Q: The target is a Lachnoclostridium Rho guanine nucleotide exchange factor, or possibly one domain of it: MTKDVLISVTGVHTLDGDSGDVELITTGNYYEKNGVRYLLYDESMEGLDQPVKNVVKIRPDTMEIIKRGGVNVHMTFRRGVTVMASYVTPFGEMLVGITTERIRLEETDGMLCVRVEYILEINGQQVSRCHITLEARSRGNEEADA

The starting design is a 67-residue minibinder: RERIFRIRLRFGGRTFHRLREFLRFAREVRREVREARRARDGSGLREALRYFRKVLAYLFLYFLFFQ

Here is the predicted structure of the unmutated complex.
């Protein structure tokens, strides 16, 4: 893996009658420290002077998404663990339940892939089973620190 | 090196490239819930609520990666 990477994320919910996805493609940085893999990327948001900084921390059994800068989020997907969180939205407070069933980590020549499967509950109602696929592909010629 | 940032949400036969577009759509769906409730249409309300929860599920997924 090189320090400069192309990050591709696809999220899919398995829902009756309707299907959809969210796709993100962004440049970012990759490095490793003490057996933990890190992906860094920034969001430029309309109306903010500074970008939202994102850190994705990857271990064999967890994936954490951390957002800072005008927005503060720390979401943890841990195999076999249910997490509850409350989010304020334009539609009111949304109580979210996330039960992570599976996390798989695969690494091949210049590519890292993380797949997360979880059950989403909103305000006490199970909505769907969800899949996230995160890929990071090398872009540069400098190797990332181990 | 050139910086890239692109995000896309597809749902209900529509494609949304900006959060505010999806939020506008979500408000339309919420209006349908309110109309069904006002009309006292029990089955219509259940269907509208189910659909709105799907919309909120995609809003949550969007917020995980972009805000």
């Amino acid at each position: 893996m090189t320090k400069d990477v192309l990050i591709s994320v696809t999220g899919v919910h398995t829902l009756d009658g309707d299907s959809g996805d969210v796709e993100l493609i962004t440049t970012g940085n990759y490095y490793e420290k003490n057996g933990v893999r890190y992906l860094l990327y920034d969001e430029s948001m309309e109306g903010l002077d500074q970008p939202v900084k994102n850190v994705v921390k990857i271990r064999p059994d967890t994936m954490e998404i951390i957002k800072r800068g005008g927005v503060n989020v720390h979401m943890t997907f841990r195999r076999g663990v249910t997490v509850m969180a409350s989010y304020v939205t334009p539609f009111g407070e949304m109580l979210v339940g996330i039960t992570t069933e599976r996390i798989r980590l695969e690494e091949t020549d210049g590519m890292l892939c993380v797949r997360v499967e979880y059950i989403l509950e909103i305000n006490g109602q199970q909505v769907s089973r969800c899949h996230i696929t995160l890929e990071a592909r090398s872009r540069g010629n400098e190797e990332a620190d181990a | 090196r050139e910086r890239i940032f692109r995000i896309r949400l597809r749902f209900g036969g529509r494609t949304f490239h900006r959060l505010r577009e999806f939020l506008r759509f979500a408000r339309e769906v919420r209006r349908e819930v309110r109309e069904a409730r006002r009309a006292r249409d029990g089955s219509g309300l259940r269907e509208a609520l189910r659909y709105f929860r799907k919309v909120l599920a995609y809003l949550f997924l969007y917020f995980l990666f972009f805000q």

How does it sit?

A: The binder's first strand pairs with the target strand running from Asp21 to Thr27. Its second helix lays Phe60, Leu61, Leu64 and Phe65 against a largely hydrophobic sheet, and both helices meet the target's loop residue Phe91. All structures and binding outcomes here are computed, not measured. Each variant is compared with the reference, the best design so far.

Q: Rate E2Y/I4L/F60I as a modification to binding.

A: Harmful, the prediction says. In the binder's helix, Phe60 reaches target Met75, Ile98, Tyr118 and Leu120, all of which the smaller isoleucine misses. On the strand, Leu4 loses the backbone pairing with target Thr27, while nearby Tyr2 trades target Arg139 for contacts including Asn29 and Tyr41. No single change can be blamed.

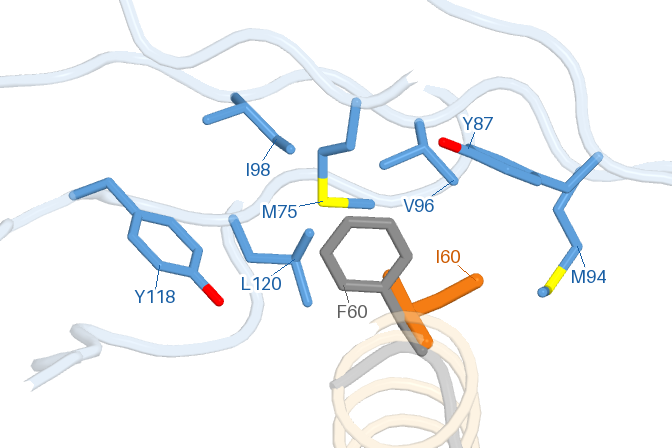
F60I beside Met75, Tyr87, Val96 and Tyr118, with the old side chain gray, the new one orange and target residues blue. Each close-up shows one of several predicted models, with close polar atoms joined by dashes; the discussion ignores those that don't recur across predictions.

Q: Does F66V compromise recognition of the target?

A: No, predicted recognition improves. In the binder's tail, valine keeps the contact with target Glu43 and adds Met45, perhaps because a compact side chain fits better there. This variant becomes the reference.

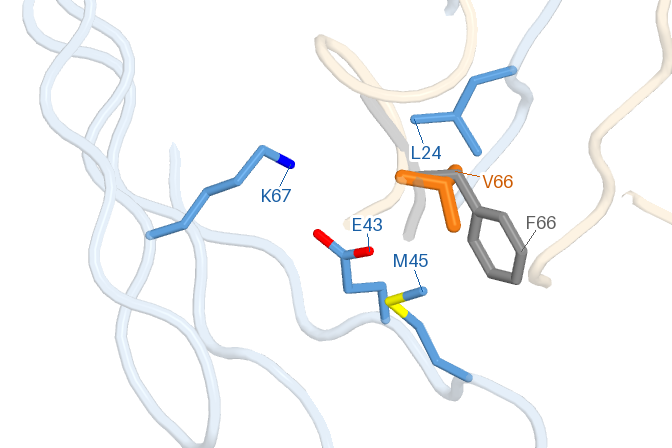
F66V with target Leu24, Glu43, Met45 and Lys67.

Q: Which direction does binding move with R3N?

A: Downward, in the prediction. Near the binder's N-terminus, Arg3 hydrogen-bonds to the backbone of target Asp42, whereas the shorter asparagine only grazes Thr27. Binder Val66 also loses target Glu43.

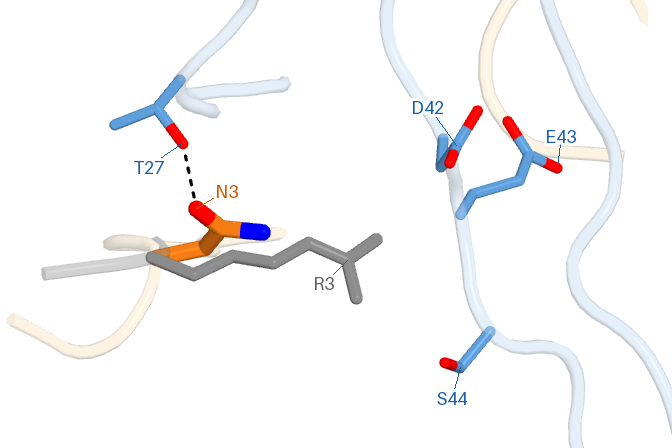
R3N with target Thr27, Asp42, Glu43 and Ser44.

Q: How does R6F/K54I/Q67N rate?

A: It is predicted to be harmful. Binder Phe6 keeps the backbone pairing with target Ile25 and adds packing there, and Asn67 keeps its bond to target Glu43 while adding Met45 and Val71. Binder Ile54 touches target Leu15 but gives up lysine's salt bridge to Asp18, which binder Arg50 takes over. These contacts do not clearly explain the decline.

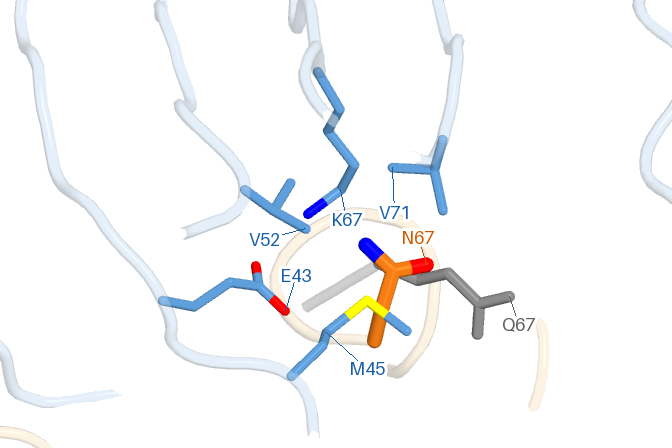
Q67N with target Glu43, Met45, Val52, Lys67 and Val71.

Q: Does R6L compromise recognition?

A: No, computed recognition is about the same, so the reference stays. This binder position holds target Ile25 through backbone hydrogen bonds, which leucine makes just as arginine does.

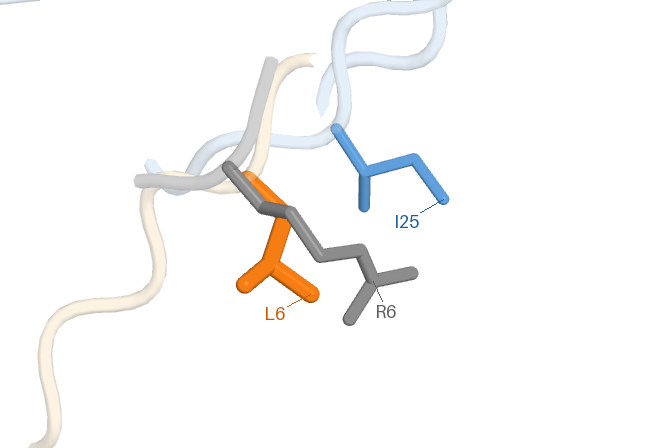
R6L beside target Ile25.

Q: Which way does binding move with F11S?

A: Sharply downward, as modelled. At the end of the binder's strand, phenylalanine only brushes target Ser19 and Gly20, and serine makes similarly little contact. Yet the strand's other end shifts, with binder Ile4 pairing with target Ile25 instead of Thr27. The ring may help hold the strand in position.

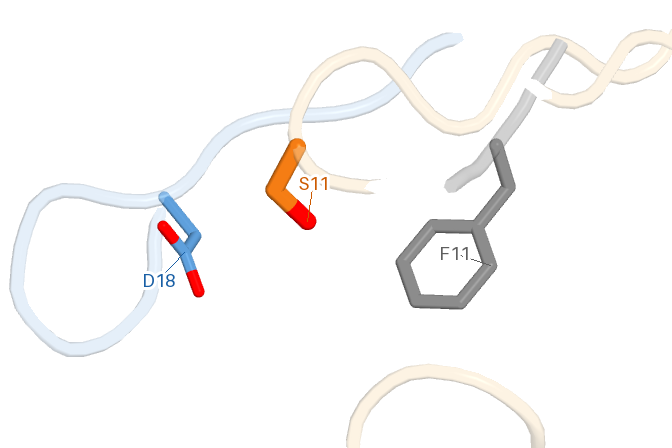
F11S near target Asp18, with the old binder laid onto the new pose.

Q: Rate F11D/K54G/L59D.

A: Very harmful, by prediction, and no reliable bound arrangement emerges. The binder gives up the Phe11 ring, Lys54's salt bridge to target Asp18, and Leu59's packing against target Thr89 and Phe91. Charge at a hydrophobic contact and flexible glycine in a helix are both plausible costs, but they cannot be separated here.

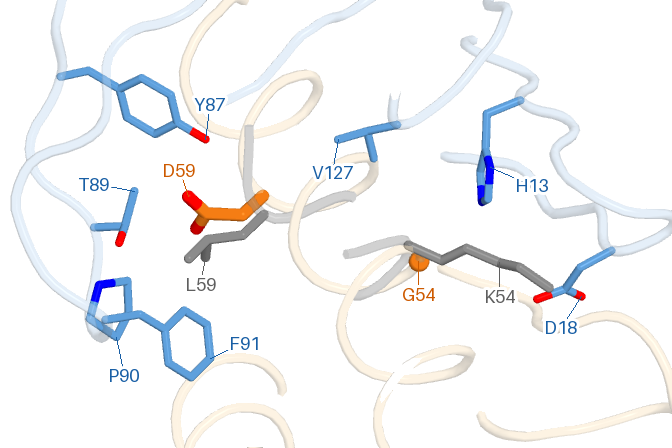
L59D and K54G with target His13, Asp18, Thr89 and Phe91.

Q: Does Y58Q/V66S/Q67S compromise recognition?

A: No, recognition is expected to improve. Binder Tyr58 lies against target His13, Gly20 and Asp21, bonding to the backbone of His13 and Gly20. Glutamine instead hydrogen-bonds to His13 and the Asp21 backbone. In the binder's tail, Ser66 makes little contact, while Ser67 adds a hydrogen bond to target Glu43 and touches Met45. Polar groups may suit these edges of the site, though the credit is shared. All three changes enter the reference.

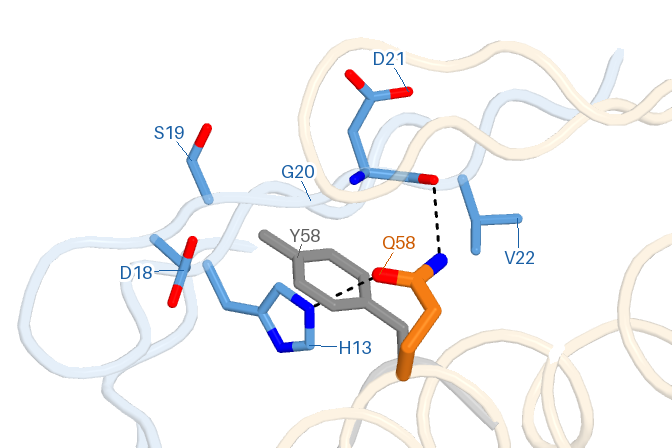
Y58Q with target His13, Gly20, Asp21 and Val22.

Q: Which direction does binding take with S67N?

A: It stays about flat in the prediction. The binder's last residue keeps its bonds to target Glu43 and now reaches Lys67 and Val52 too. Extra contacts at a probably mobile chain end may be worth little, and serine stays.

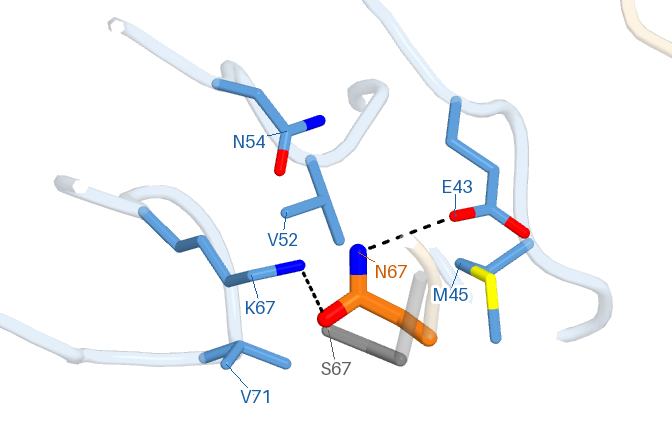
S67N with target Glu43, Met45, Val52 and Lys67.

Q: How would you rate A26F?

A: Harmful, the model suggests. Both side chains touch target Phe91 from the binder's first helix, but with the larger one, binder Phe52 and Leu56 lose that ring. The added bulk probably crowds a site that alanine leaves open.

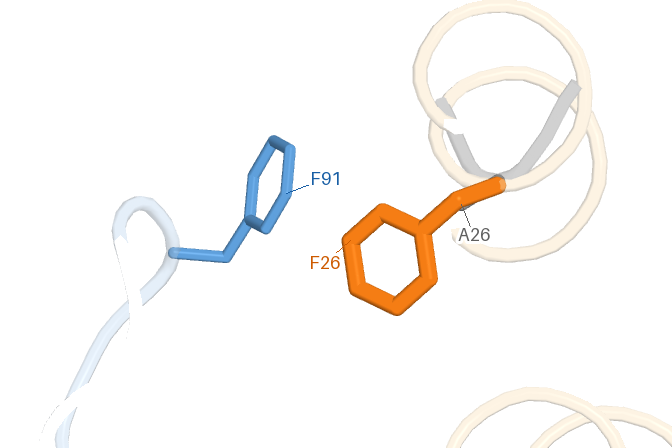
A26F beside target Phe91.

Q: Does F5D compromise recognition?

A: Yes, predicted recognition suffers. From the binder's strand, Phe5 covers target Leu24, Thr26, Tyr41, Glu43 and Ser44. Aspartate offers just a hydrogen bond to Thr26, and binder Ile4 loses its pairing with target Thr27. A small acid seems a poor substitute for a broad ring, especially near the target's Glu43.

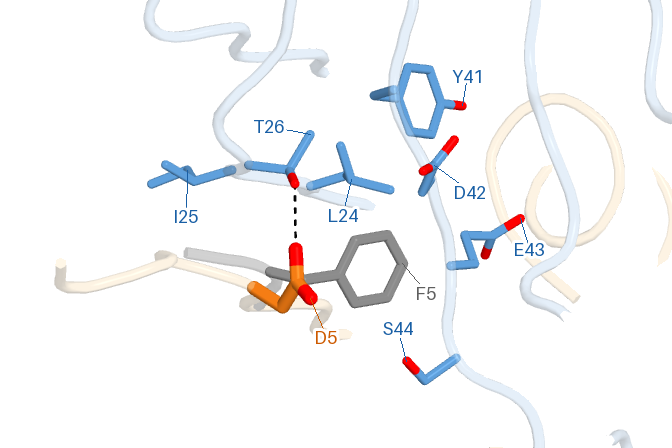
F5D with target Leu24, Thr26, Tyr41 and Glu43.

Q: Where does binding go with R53Q?

A: Nowhere much, as computed. In the binder's second helix, arginine's hydrogen bond to target Gln125 gives way to glutamine's packing against Val127. The exchange appears roughly even, and the reference keeps arginine.

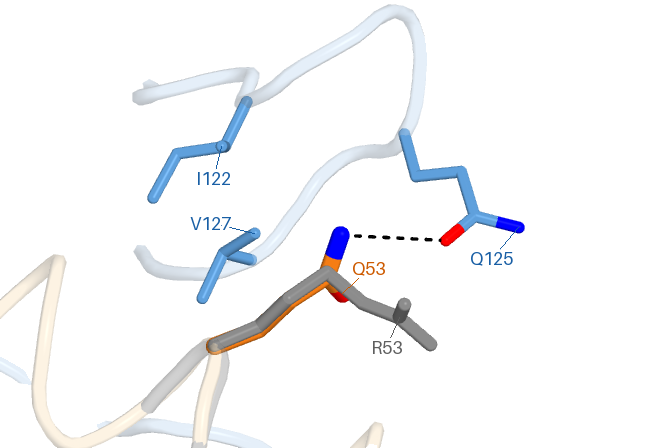
R53Q with target Ile122, Gln125 and Val127.

Q: Rate L61T.

A: Beneficial, according to the prediction. Binder Leu61 touches target Gly11, His13, Asp21, Val22 and Cys130, while threonine keeps only Gly11 and Val22. However, binder Phe11 and Ala57 now meet target His13, and binder Leu56 reaches target Ile122. The smaller side chain may let its neighbors settle closer. Thr61 joins the reference.

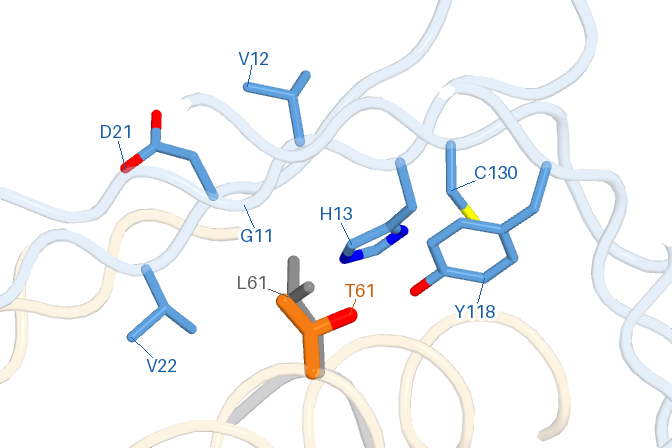
L61T with target Gly11, His13, Val22 and Cys130.

Q: Does F11E compromise recognition?

A: Yes, in the model it does. Binder Phe11 now rests on target His13, whereas glutamate scarcely reaches Gly20. Binder Gln58 loses its bond to His13, and binder Lys54 its salt bridge to target Asp18. As with serine, removing the ring seems to unsettle contacts beyond its own.

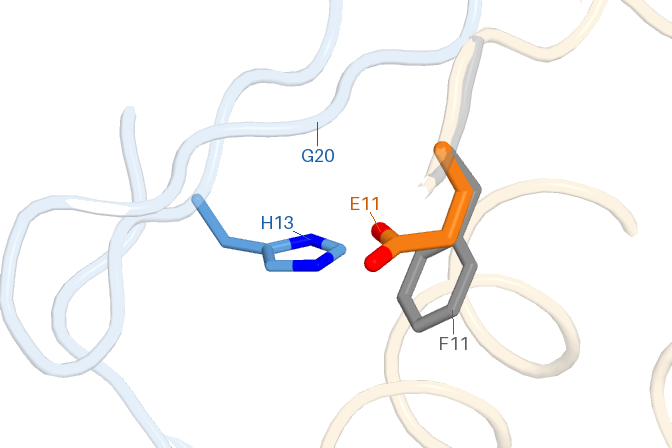
F11E with target His13 and Gly20.

Q: Which direction does binding move with R30Y?

A: It is predicted to stay level. Tyrosine lies against target Phe91 as arginine does, but binder Leu23 and Leu59 lose that contact. An aromatic partner in the first helix brings no apparent net gain, so Arg30 stays.

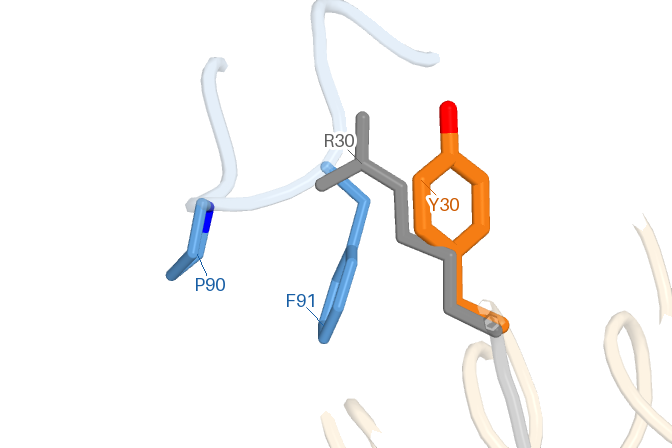
R30Y with target Pro90 and Phe91.

Q: How does R3N rate on the current reference?

A: About neutral, by prediction, and it is not kept. Again the binder's bond to target Asp42 gives way to a faint touch on Thr27, and binder Leu56 also loses target Met94. The contacts do not show why the same change costs less in this background.

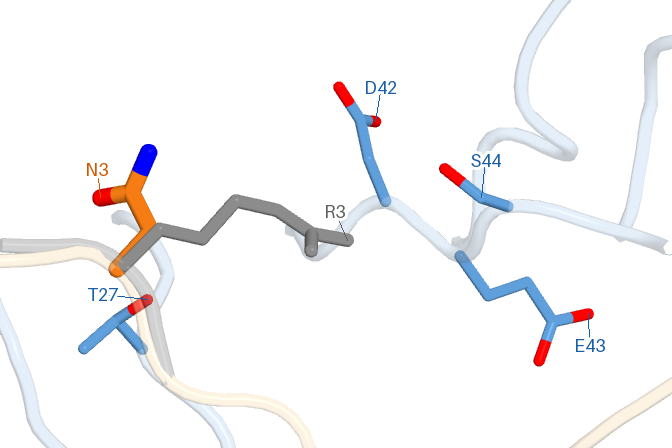
R3N on the current reference, with target Thr27 and Asp42.

Q: Does I7R compromise recognition?

A: Yes, recognition is expected to weaken. Binder Ile7 sits against target Val22 and Leu24. Arginine leaves them for a salt bridge with Glu43, and the strand pairing shifts, with binder Arg3 now bonding to target Thr27. The new charge pair apparently cannot repay the lost hydrophobic fit.

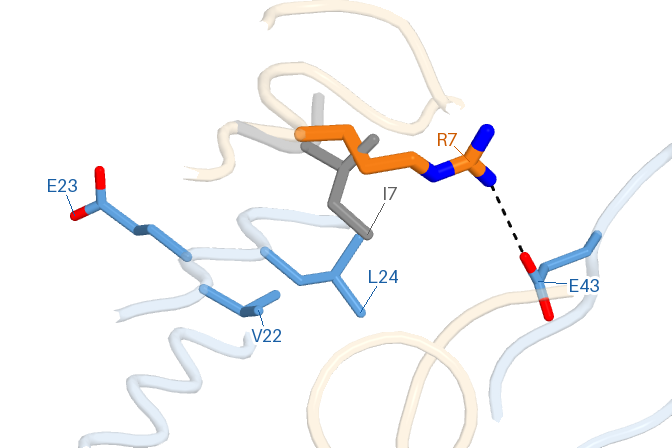
I7R with target Val22, Glu23, Leu24 and Glu43.

Q: Which design comes out best?

A: The one carrying Y58Q/L61T/F66S/Q67S relative to the start. It is predicted to bind far better than the starting design, with a confidently modelled interface.

Its sequence is: RERIFRIRLRFGGRTFHRLREFLRFAREVRREVREARRARDGSGLREALRYFRKVLAQLFTYFLFSS

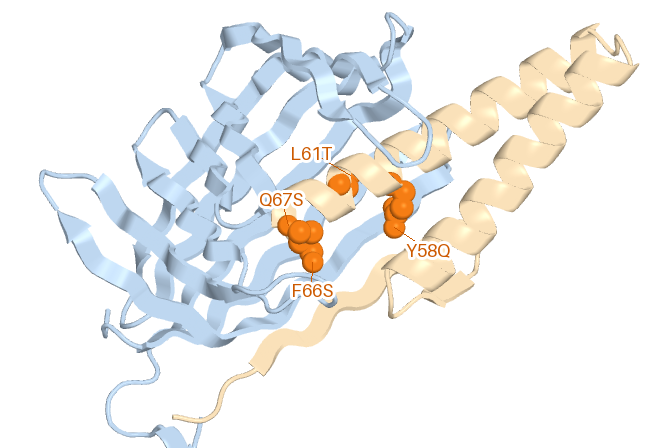
The final complex, with the target pale blue, the binder pale orange and side chains that differ from the start as orange spheres.

Q: What does this target want from a binder?

A: The predictions favor a strand paired along target Asp21 to Thr27, with binder Phe5 and Ile7 supplying hydrophobic cover and the Phe11 ring at its end. Binder Arg8 and Arg10 complement target Glu23 and Asp21, though neither is varied. The best design also keeps Phe60, Leu64 and Phe65 on the target's hydrophobic sheet, and surrounds target Phe91 with side chains from both helices, including a small Ala26.

The predictions also favor threonine over leucine at binder position 61 and, as a group, polar Gln58, Ser66 and Ser67. Binder positions 6, 30, 53 and 67 tolerate the single changes tried. They argue against bulk at 26, polar or charged replacements at 5, 7 and 11, and changes that pull the strand out of register, even when a new hydrogen bond or salt bridge appears.